The target is Sm protein F, from a eukaryote.

Target sequence: MVGKEVIVKLKWGHEYKGYLVSFDSYFNLQLSGTQEFLNGAFEGSIGEVLIRTNNVLYVRKVPEDDGAAAA

Starting binder sequence: SIRFSQRMKYRLAQRILLRLLDLGEPVHVETLERMARAIDALGERPKSGPQDAIDFFIEQARREGLNEFLRIMREELIAVLKIHAAEEANN

Structure prediction before any mutation:
Amino acid sequence: MVGKEVIVKLKWGHEYKGYLVSFDSYFNLQLSGTQEFLNGAFEGSIGEVLIRTNNVLYVRKVPEDDGAAAA
Amino acid sequence: SIRFSQRMKYRLAQRILLRLLDLGEPVHVETLERMARAIDALGERPKSGPQDAIDFFIEQARREGLNEFLRIMREELIAVLKIHAAEEANN
Repeated sequence: MVGKEVIVKLKWGHEYKGYLVSFDSYFNLQLSGTQEFLNGAFEGSIGEVLIRTNNVLYVRKVPEDDGAAAA
Repeated sequence: SIRFSQRMKYRLAQRILLRLLDLGEPVHVETLERMARAIDALGERPKSGPQDAIDFFIEQARREGLNEFLRIMREELIAVLKIHAAEEANN
């Protein structure tokens, strides 16, 4: 099942925190409910974003229990 | 024989990445790129059966330097092959 909350770090300093809703076999990543961070500073909510694999530095899962703490 | 479609490659990629994410460590782009190449290679020729597909995929994973993920990659390919066989039986 797709829909895990992840953080995608880009090679260029941006991070996107959102729900991984889709990706292809080349690992181009589609996120929803996405928050953008630049060098750790919150930049805004941007909804849906497609992240090309060539811009990715890494992807990691947000631990499952901490979503309630963000409320 | 087994011909890997884009749908099968997508399902395999999906299953593997979700398992890697559950390990709790960042999945670096180099790992993603190596995985993508190993998965894409499955479409280079038809496979004579499930064991041929598994042996081929594990060899590609080893050549890509994905040795720490071989168990996950094997398990998820087996799962995808089972889904494929069930879909073929149902048309």

All structures and all changes in binding described here are computed predictions, and none has been checked by measurement.

## Mutant 1: V29I

Applied to the starting design, V29I is predicted to disfavor binding. V29, in the binder's second helix, rests against the target's V56 and L57 and forms a backbone hydrogen bond with L57. Isoleucine, longer by one carbon, keeps all of this and also reaches the target's T53. The contacts do not explain the loss, but they show that touching more of the target need not improve a design. V29 stays.

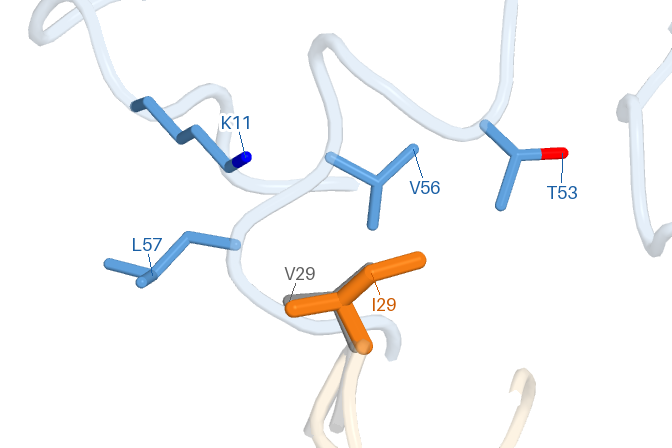
V29I beside the target's K11, T53, V56 and L57, with the old side chain in gray, the new one in orange and target residues in blue. Only one of the repeated predictions is pictured each time, with dashes for its possible hydrogen bonds; the description keeps to bonds found in a majority of the models.

## Mutant 2: Q14A

Owing to Q14A, the modelled complex weakens greatly. Q14, in the binder's first helix, lies against the target's F23. With alanine there, the binder can no longer be placed reliably on the target, so there are no new contacts to compare. A likely reading is that a lone methyl group cannot cover the aromatic ring as glutamine does. Q14 is kept.

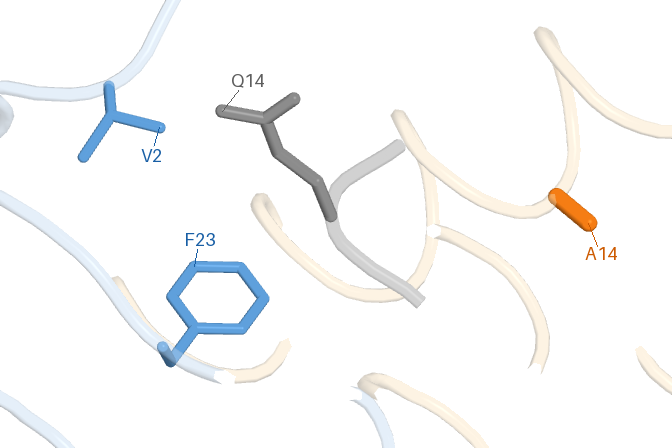
Q14A, laid onto the earlier design's pose, with the target's V2 and F23.

## Mutant 3: L18M

For binding to the target, L18M is predicted to be inconsequential. L18, in the first helix, touches the target's M1 and K4. Methionine keeps both partners and extends to F23. The two side chains are hydrophobic and similar in volume, which may be why either serves. The starting design remains the best design so far.

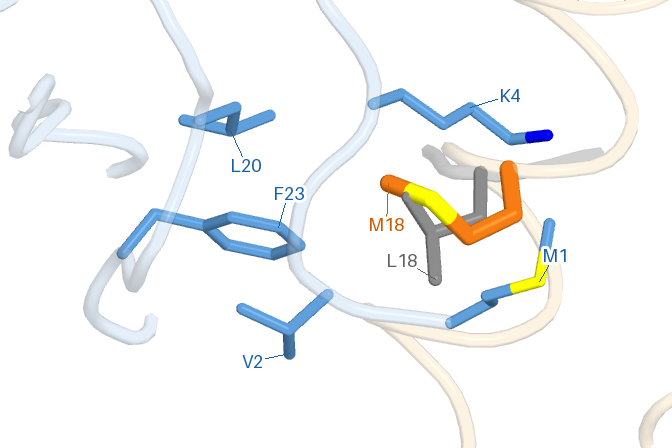
L18M among the target's M1, V2, K4, L20 and F23.

## Mutant 4: A13I

Consider A13I. Relative to the best design so far, the predicted affinity is sharply lowered. A13, in the first helix, sits against the target's S25 and F27. Isoleucine touches both and adds F23, but the binder's M35, in the second helix, loses its contact with F27. This suggests a tight space in which a larger side chain disturbs the neighboring packing. Alanine stays.

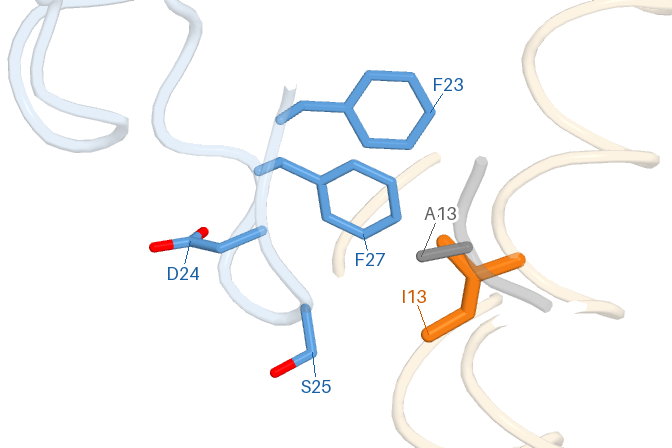
A13I with the target's F23, D24, S25 and F27.

## Mutant 5: L21Y

Applied to the best design so far, L21Y is expected to disfavor binding strongly. L21, in the first helix, nestles against V59 and R60 on a strand of the target. The tyrosine mutant yields no trustworthy bound arrangement. The site plausibly suits a compact, wholly nonpolar side chain, whereas tyrosine brings a rigid ring and a hydroxyl group. The swap is dropped.

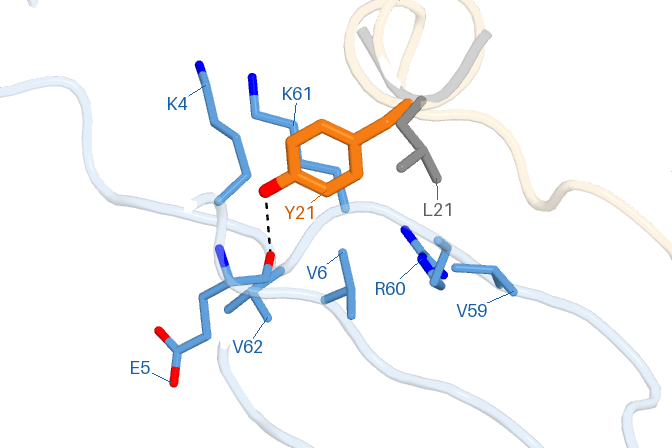
L21Y with the target's K4, V6 and V59 to V62.

## Mutant 6: V27W

Owing to V27W, the computed complex weakens severely. V27 lies in the loop between the binder's first two helices, and its backbone is hydrogen-bonded to that of the target's V59. With tryptophan, it is uncertain how the binder would sit on the target. Any side chain could in principle leave this bond intact, so valine's role may be indirect, perhaps in shaping the loop. V27 is retained.

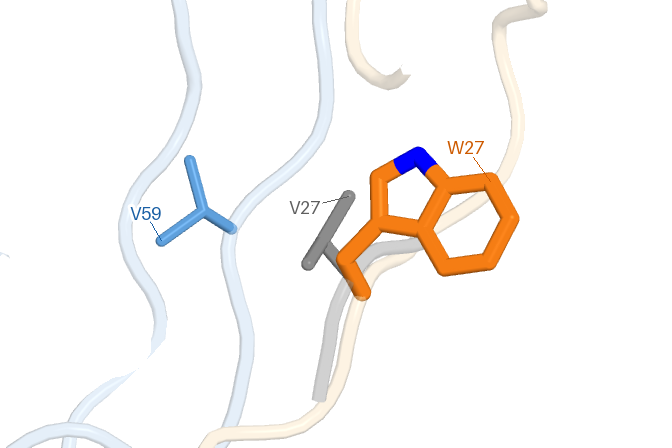
V27W next to the target's V59.

## Mutant 7: Y10D

For binding to the target, Y10D is predicted to be beneficial. Y10, in the first helix, leans on the target's F23 and D24. Aspartate gives up F23, stays against D24 and forms a hydrogen bond to the backbone of S25. One helical turn away, the binder's Q6 gains a hydrogen bond to S25 as well.

A short carboxylate is a good acceptor for an exposed backbone NH. The new bonds appear to outweigh both the lost aromatic contact and any repulsion from D24. Y10D is carried forward, and this mutant becomes the best design so far.

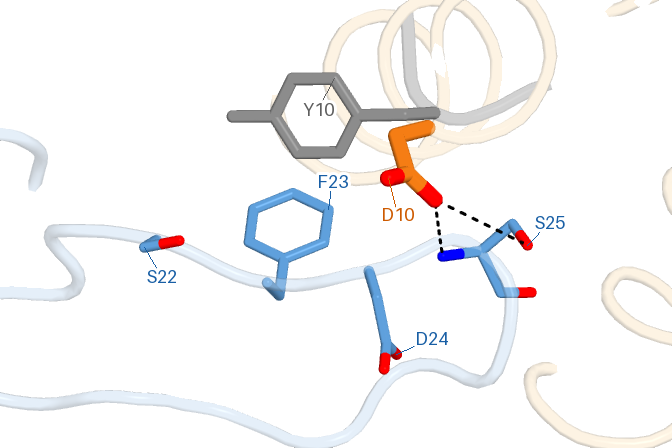
Y10D alongside the target's S22, F23, D24 and S25.

## Mutant 8: D40N

Consider D40N. Relative to the best design so far, the predicted affinity is raised. D40, in the second helix, only grazes the target's Y26. Asparagine settles against Y26 and makes hydrogen bonds to both the side chain and the backbone of S25. The neighboring binder residue, I39, also comes into contact with the target's F27.

Asparagine has nearly the shape of aspartate, but it is neutral and can donate hydrogen bonds as well as accept them. That probably lets it engage a loop where the carboxylate found no partner. The best design so far now carries Y10D and D40N.

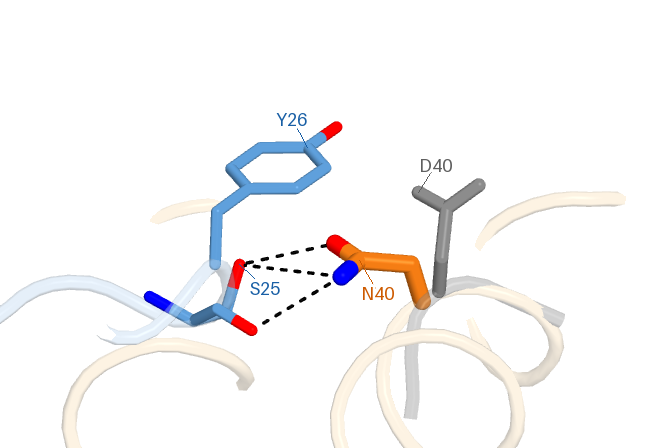
D40N with the target's S25 and Y26.

## Mutant 9: L18M

Applied to the best design so far, with its two swaps, L18M is binding-neutral in the prediction. Leucine again touches the target's M1 and K4, while methionine this time keeps K4 and trades M1 for F23. Similar results in two backgrounds suggest that the exact reach of this hydrophobic side chain matters little. L18 stays.

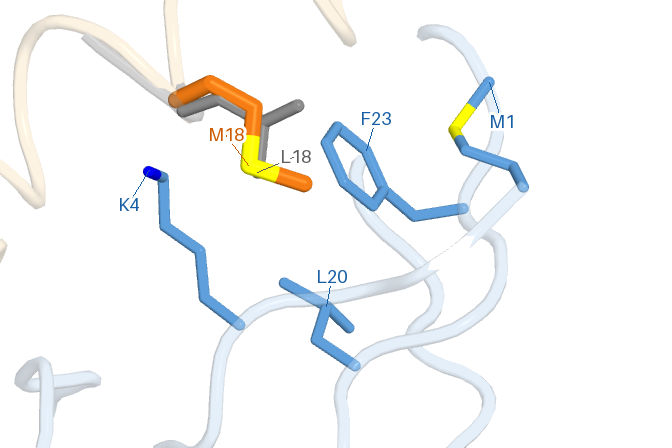
L18M near the target's M1, K4, L20 and F23.

## Mutant 10: A13N

Owing to A13N, the predicted complex becomes much weaker. Asparagine leaves alanine's partners on the target, S25 and F27, to touch F23 and form a hydrogen bond with the backbone of D24. Elsewhere in the binder, Q14 loses a hydrogen bond it had been making to the backbone of F23, and both M35 and I39 come away from F27.

Polar asparagine thus fares as poorly as nonpolar isoleucine, which points to size as the shared problem. The swap is not kept.

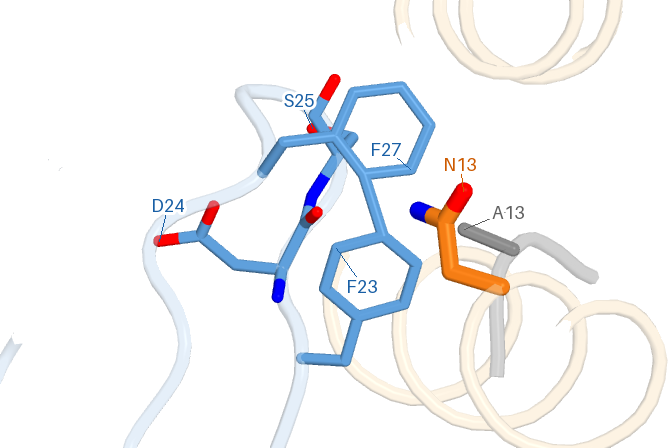
A13N with the target's F23, D24, S25 and F27.

## Mutant 11: L21Q

For binding to the target, L21Q is predicted to be very harmful. Glutamine preserves leucine's contacts with the target's V59 and R60, adds K61, and makes hydrogen bonds to the backbone of V59 and K61. The contacts alone would not suggest a loss. One possibility is that the new bonds fail to repay the cost of taking an amide out of water. Together with the tyrosine result, this argues for an aliphatic side chain, and L21 remains.

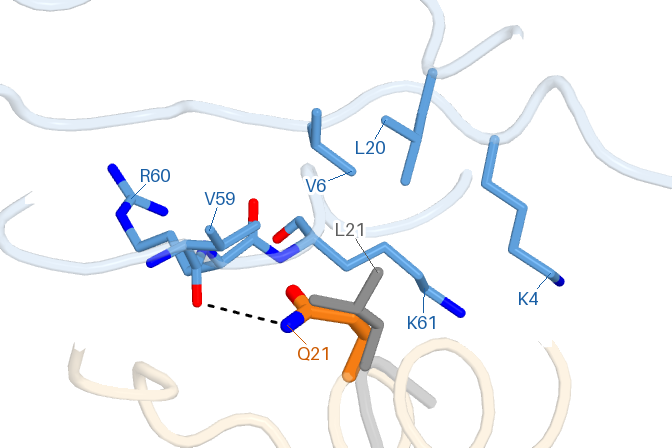
L21Q among the target's K4, V6, L20, V59, R60 and K61.

## Mutant 12: A13E

Consider A13E. Against the best design so far, the expected affinity is greatly lowered. Glutamate only brushes the target's S25 and F27, where alanine fits closely. The binder's Q6 and D10 both lose their hydrogen bonds to S25, and D10 also parts from the target's D24.

Extra negative charge near these acidic residues may contribute. However, nonpolar, polar and charged replacements have all fared badly, so lack of room is the simplest inference. A13 is kept.

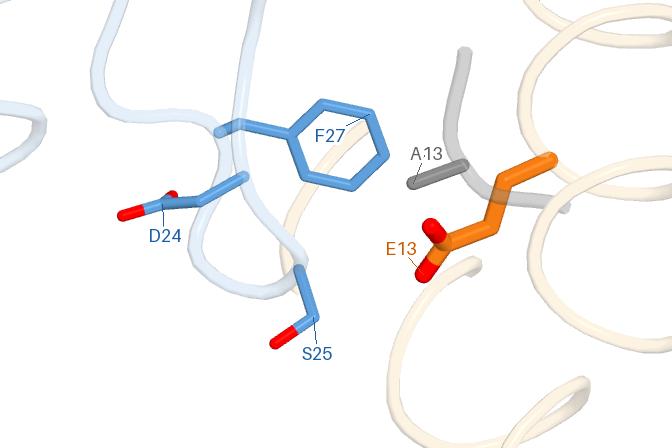
A13E with the target's D24, S25 and F27.

## Mutant 13: E33F

Applied to the best design so far, E33F is computed to be binding-neutral. E33, in the second helix, has no consistent contact with the target. Phenylalanine reaches the target's T53, and the binder's L32 begins to touch T53 too. As with V29I, added contact with this threonine brings no predicted gain, perhaps because it lies at the margin of the site. The swap is not adopted.

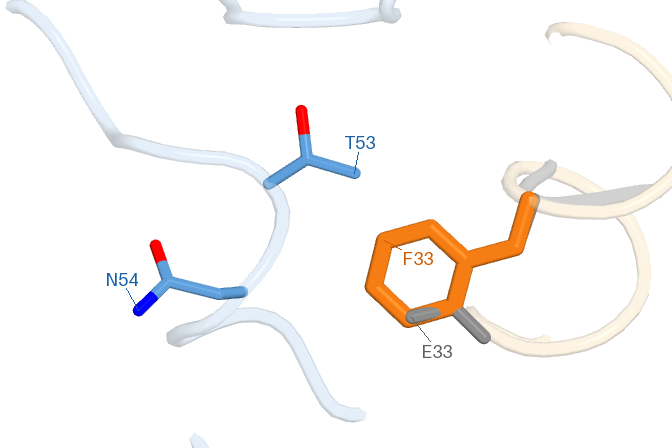
E33F near the target's T53 and N54.

## Mutant 14: V27D

Owing to V27D, the modelled complex weakens markedly. Aspartate retains the backbone hydrogen bond to the target's V59, and the binder's L21 even picks up contacts with the target's K4, V6 and K61. These contacts leave the loss unexplained. Since tryptophan and aspartate differ so widely and both do poorly, the loop may depend on valine's small, branched, nonpolar shape. V27 stays.

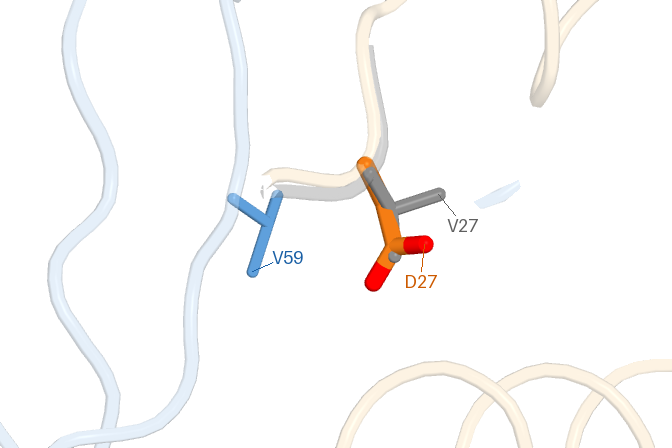
V27D next to the target's V59.

## Mutant 15: I58M

For binding to the target, I58M is expected to make no real difference. The position lies in the binder's third helix, and neither isoleucine nor methionine makes lasting contact with the target. A conservative swap away from the interface has little obvious means of changing it. I58 is retained.

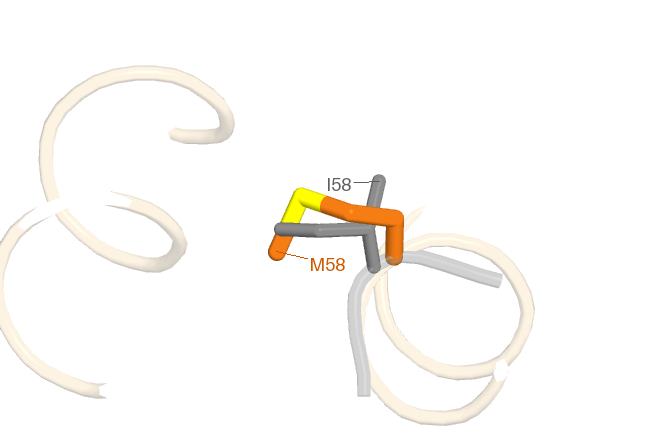
I58M, with no target residue close enough to be drawn.

## Mutant 16: K9R

Consider K9R. Relative to the best design so far, the predicted affinity is neither raised nor lowered. K9, in the first helix, merely skims the target's S25, and arginine does the same. Both are long and positively charged, so the target probably sees little change. K9 stays.

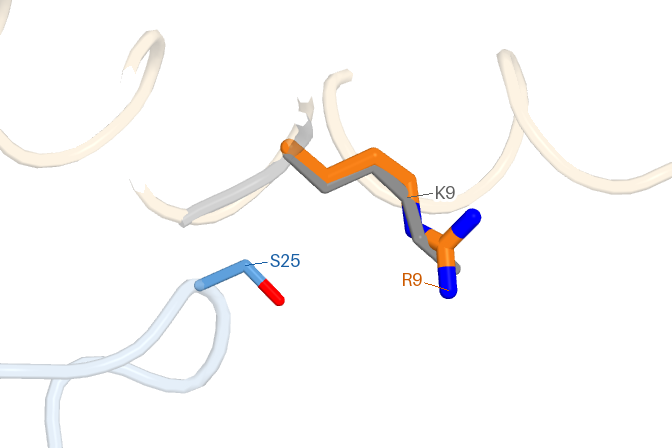
K9R near the target's S25.

## What the target wants from a binder

The best design overall is the starting binder with Y10D and D40N. Its predicted binding is far better than at the start, and its interface is modelled with confidence.

Final binder sequence: SIRFSQRMKDRLAQRILLRLLDLGEPVHVETLERMARAINALGERPKSGPQDAIDFFIEQARREGLNEFLRIMREELIAVLKIHAAEEANN

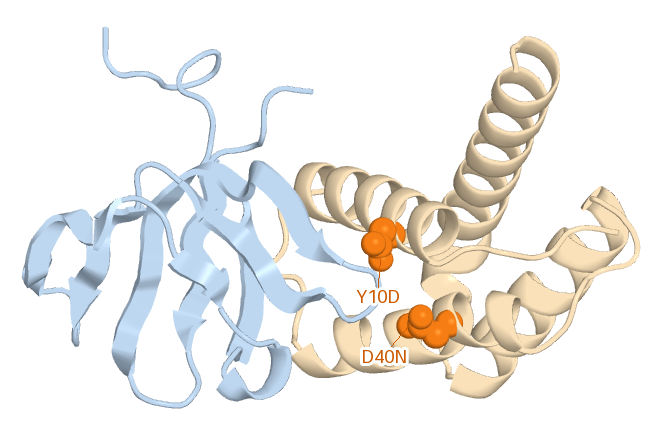
The whole final complex, with the target in pale blue, the binder in pale orange and the side chains that differ from the start as orange spheres.

The predictions favor a largely hydrophobic center around the target's F23 and F27. The binder's L17 touches both rings, while A13, L32, M35, A36 and I39 gather around F27. Position 13 is best left as alanine, and position 14 favors glutamine over alanine, with Q14 covering F23 and bonding to its backbone.

Along the target's strand from L57 to K61, the favored arrangement has backbone hydrogen bonds from the binder's V27 and V29, with valine preferred at both, and leucine at position 21. The binder's P26 and H28 lie against the target's Y58, and its D22 forms salt bridges with K4 and K61, though these positions are not varied here. Position 18 accepts leucine or methionine.

Both predicted gains come at the target's S25 and its neighbors, where short polar side chains are favored: aspartate at binder position 10, joined by Q6, and asparagine at position 40.

The predictions argue against enlarging A13, trimming Q14 to alanine, placing an aromatic or polar group at 21, and putting bulk or negative charge at 27. They give no reward for reaching toward the target's T53, or for conservative swaps at binder positions 9 and 58.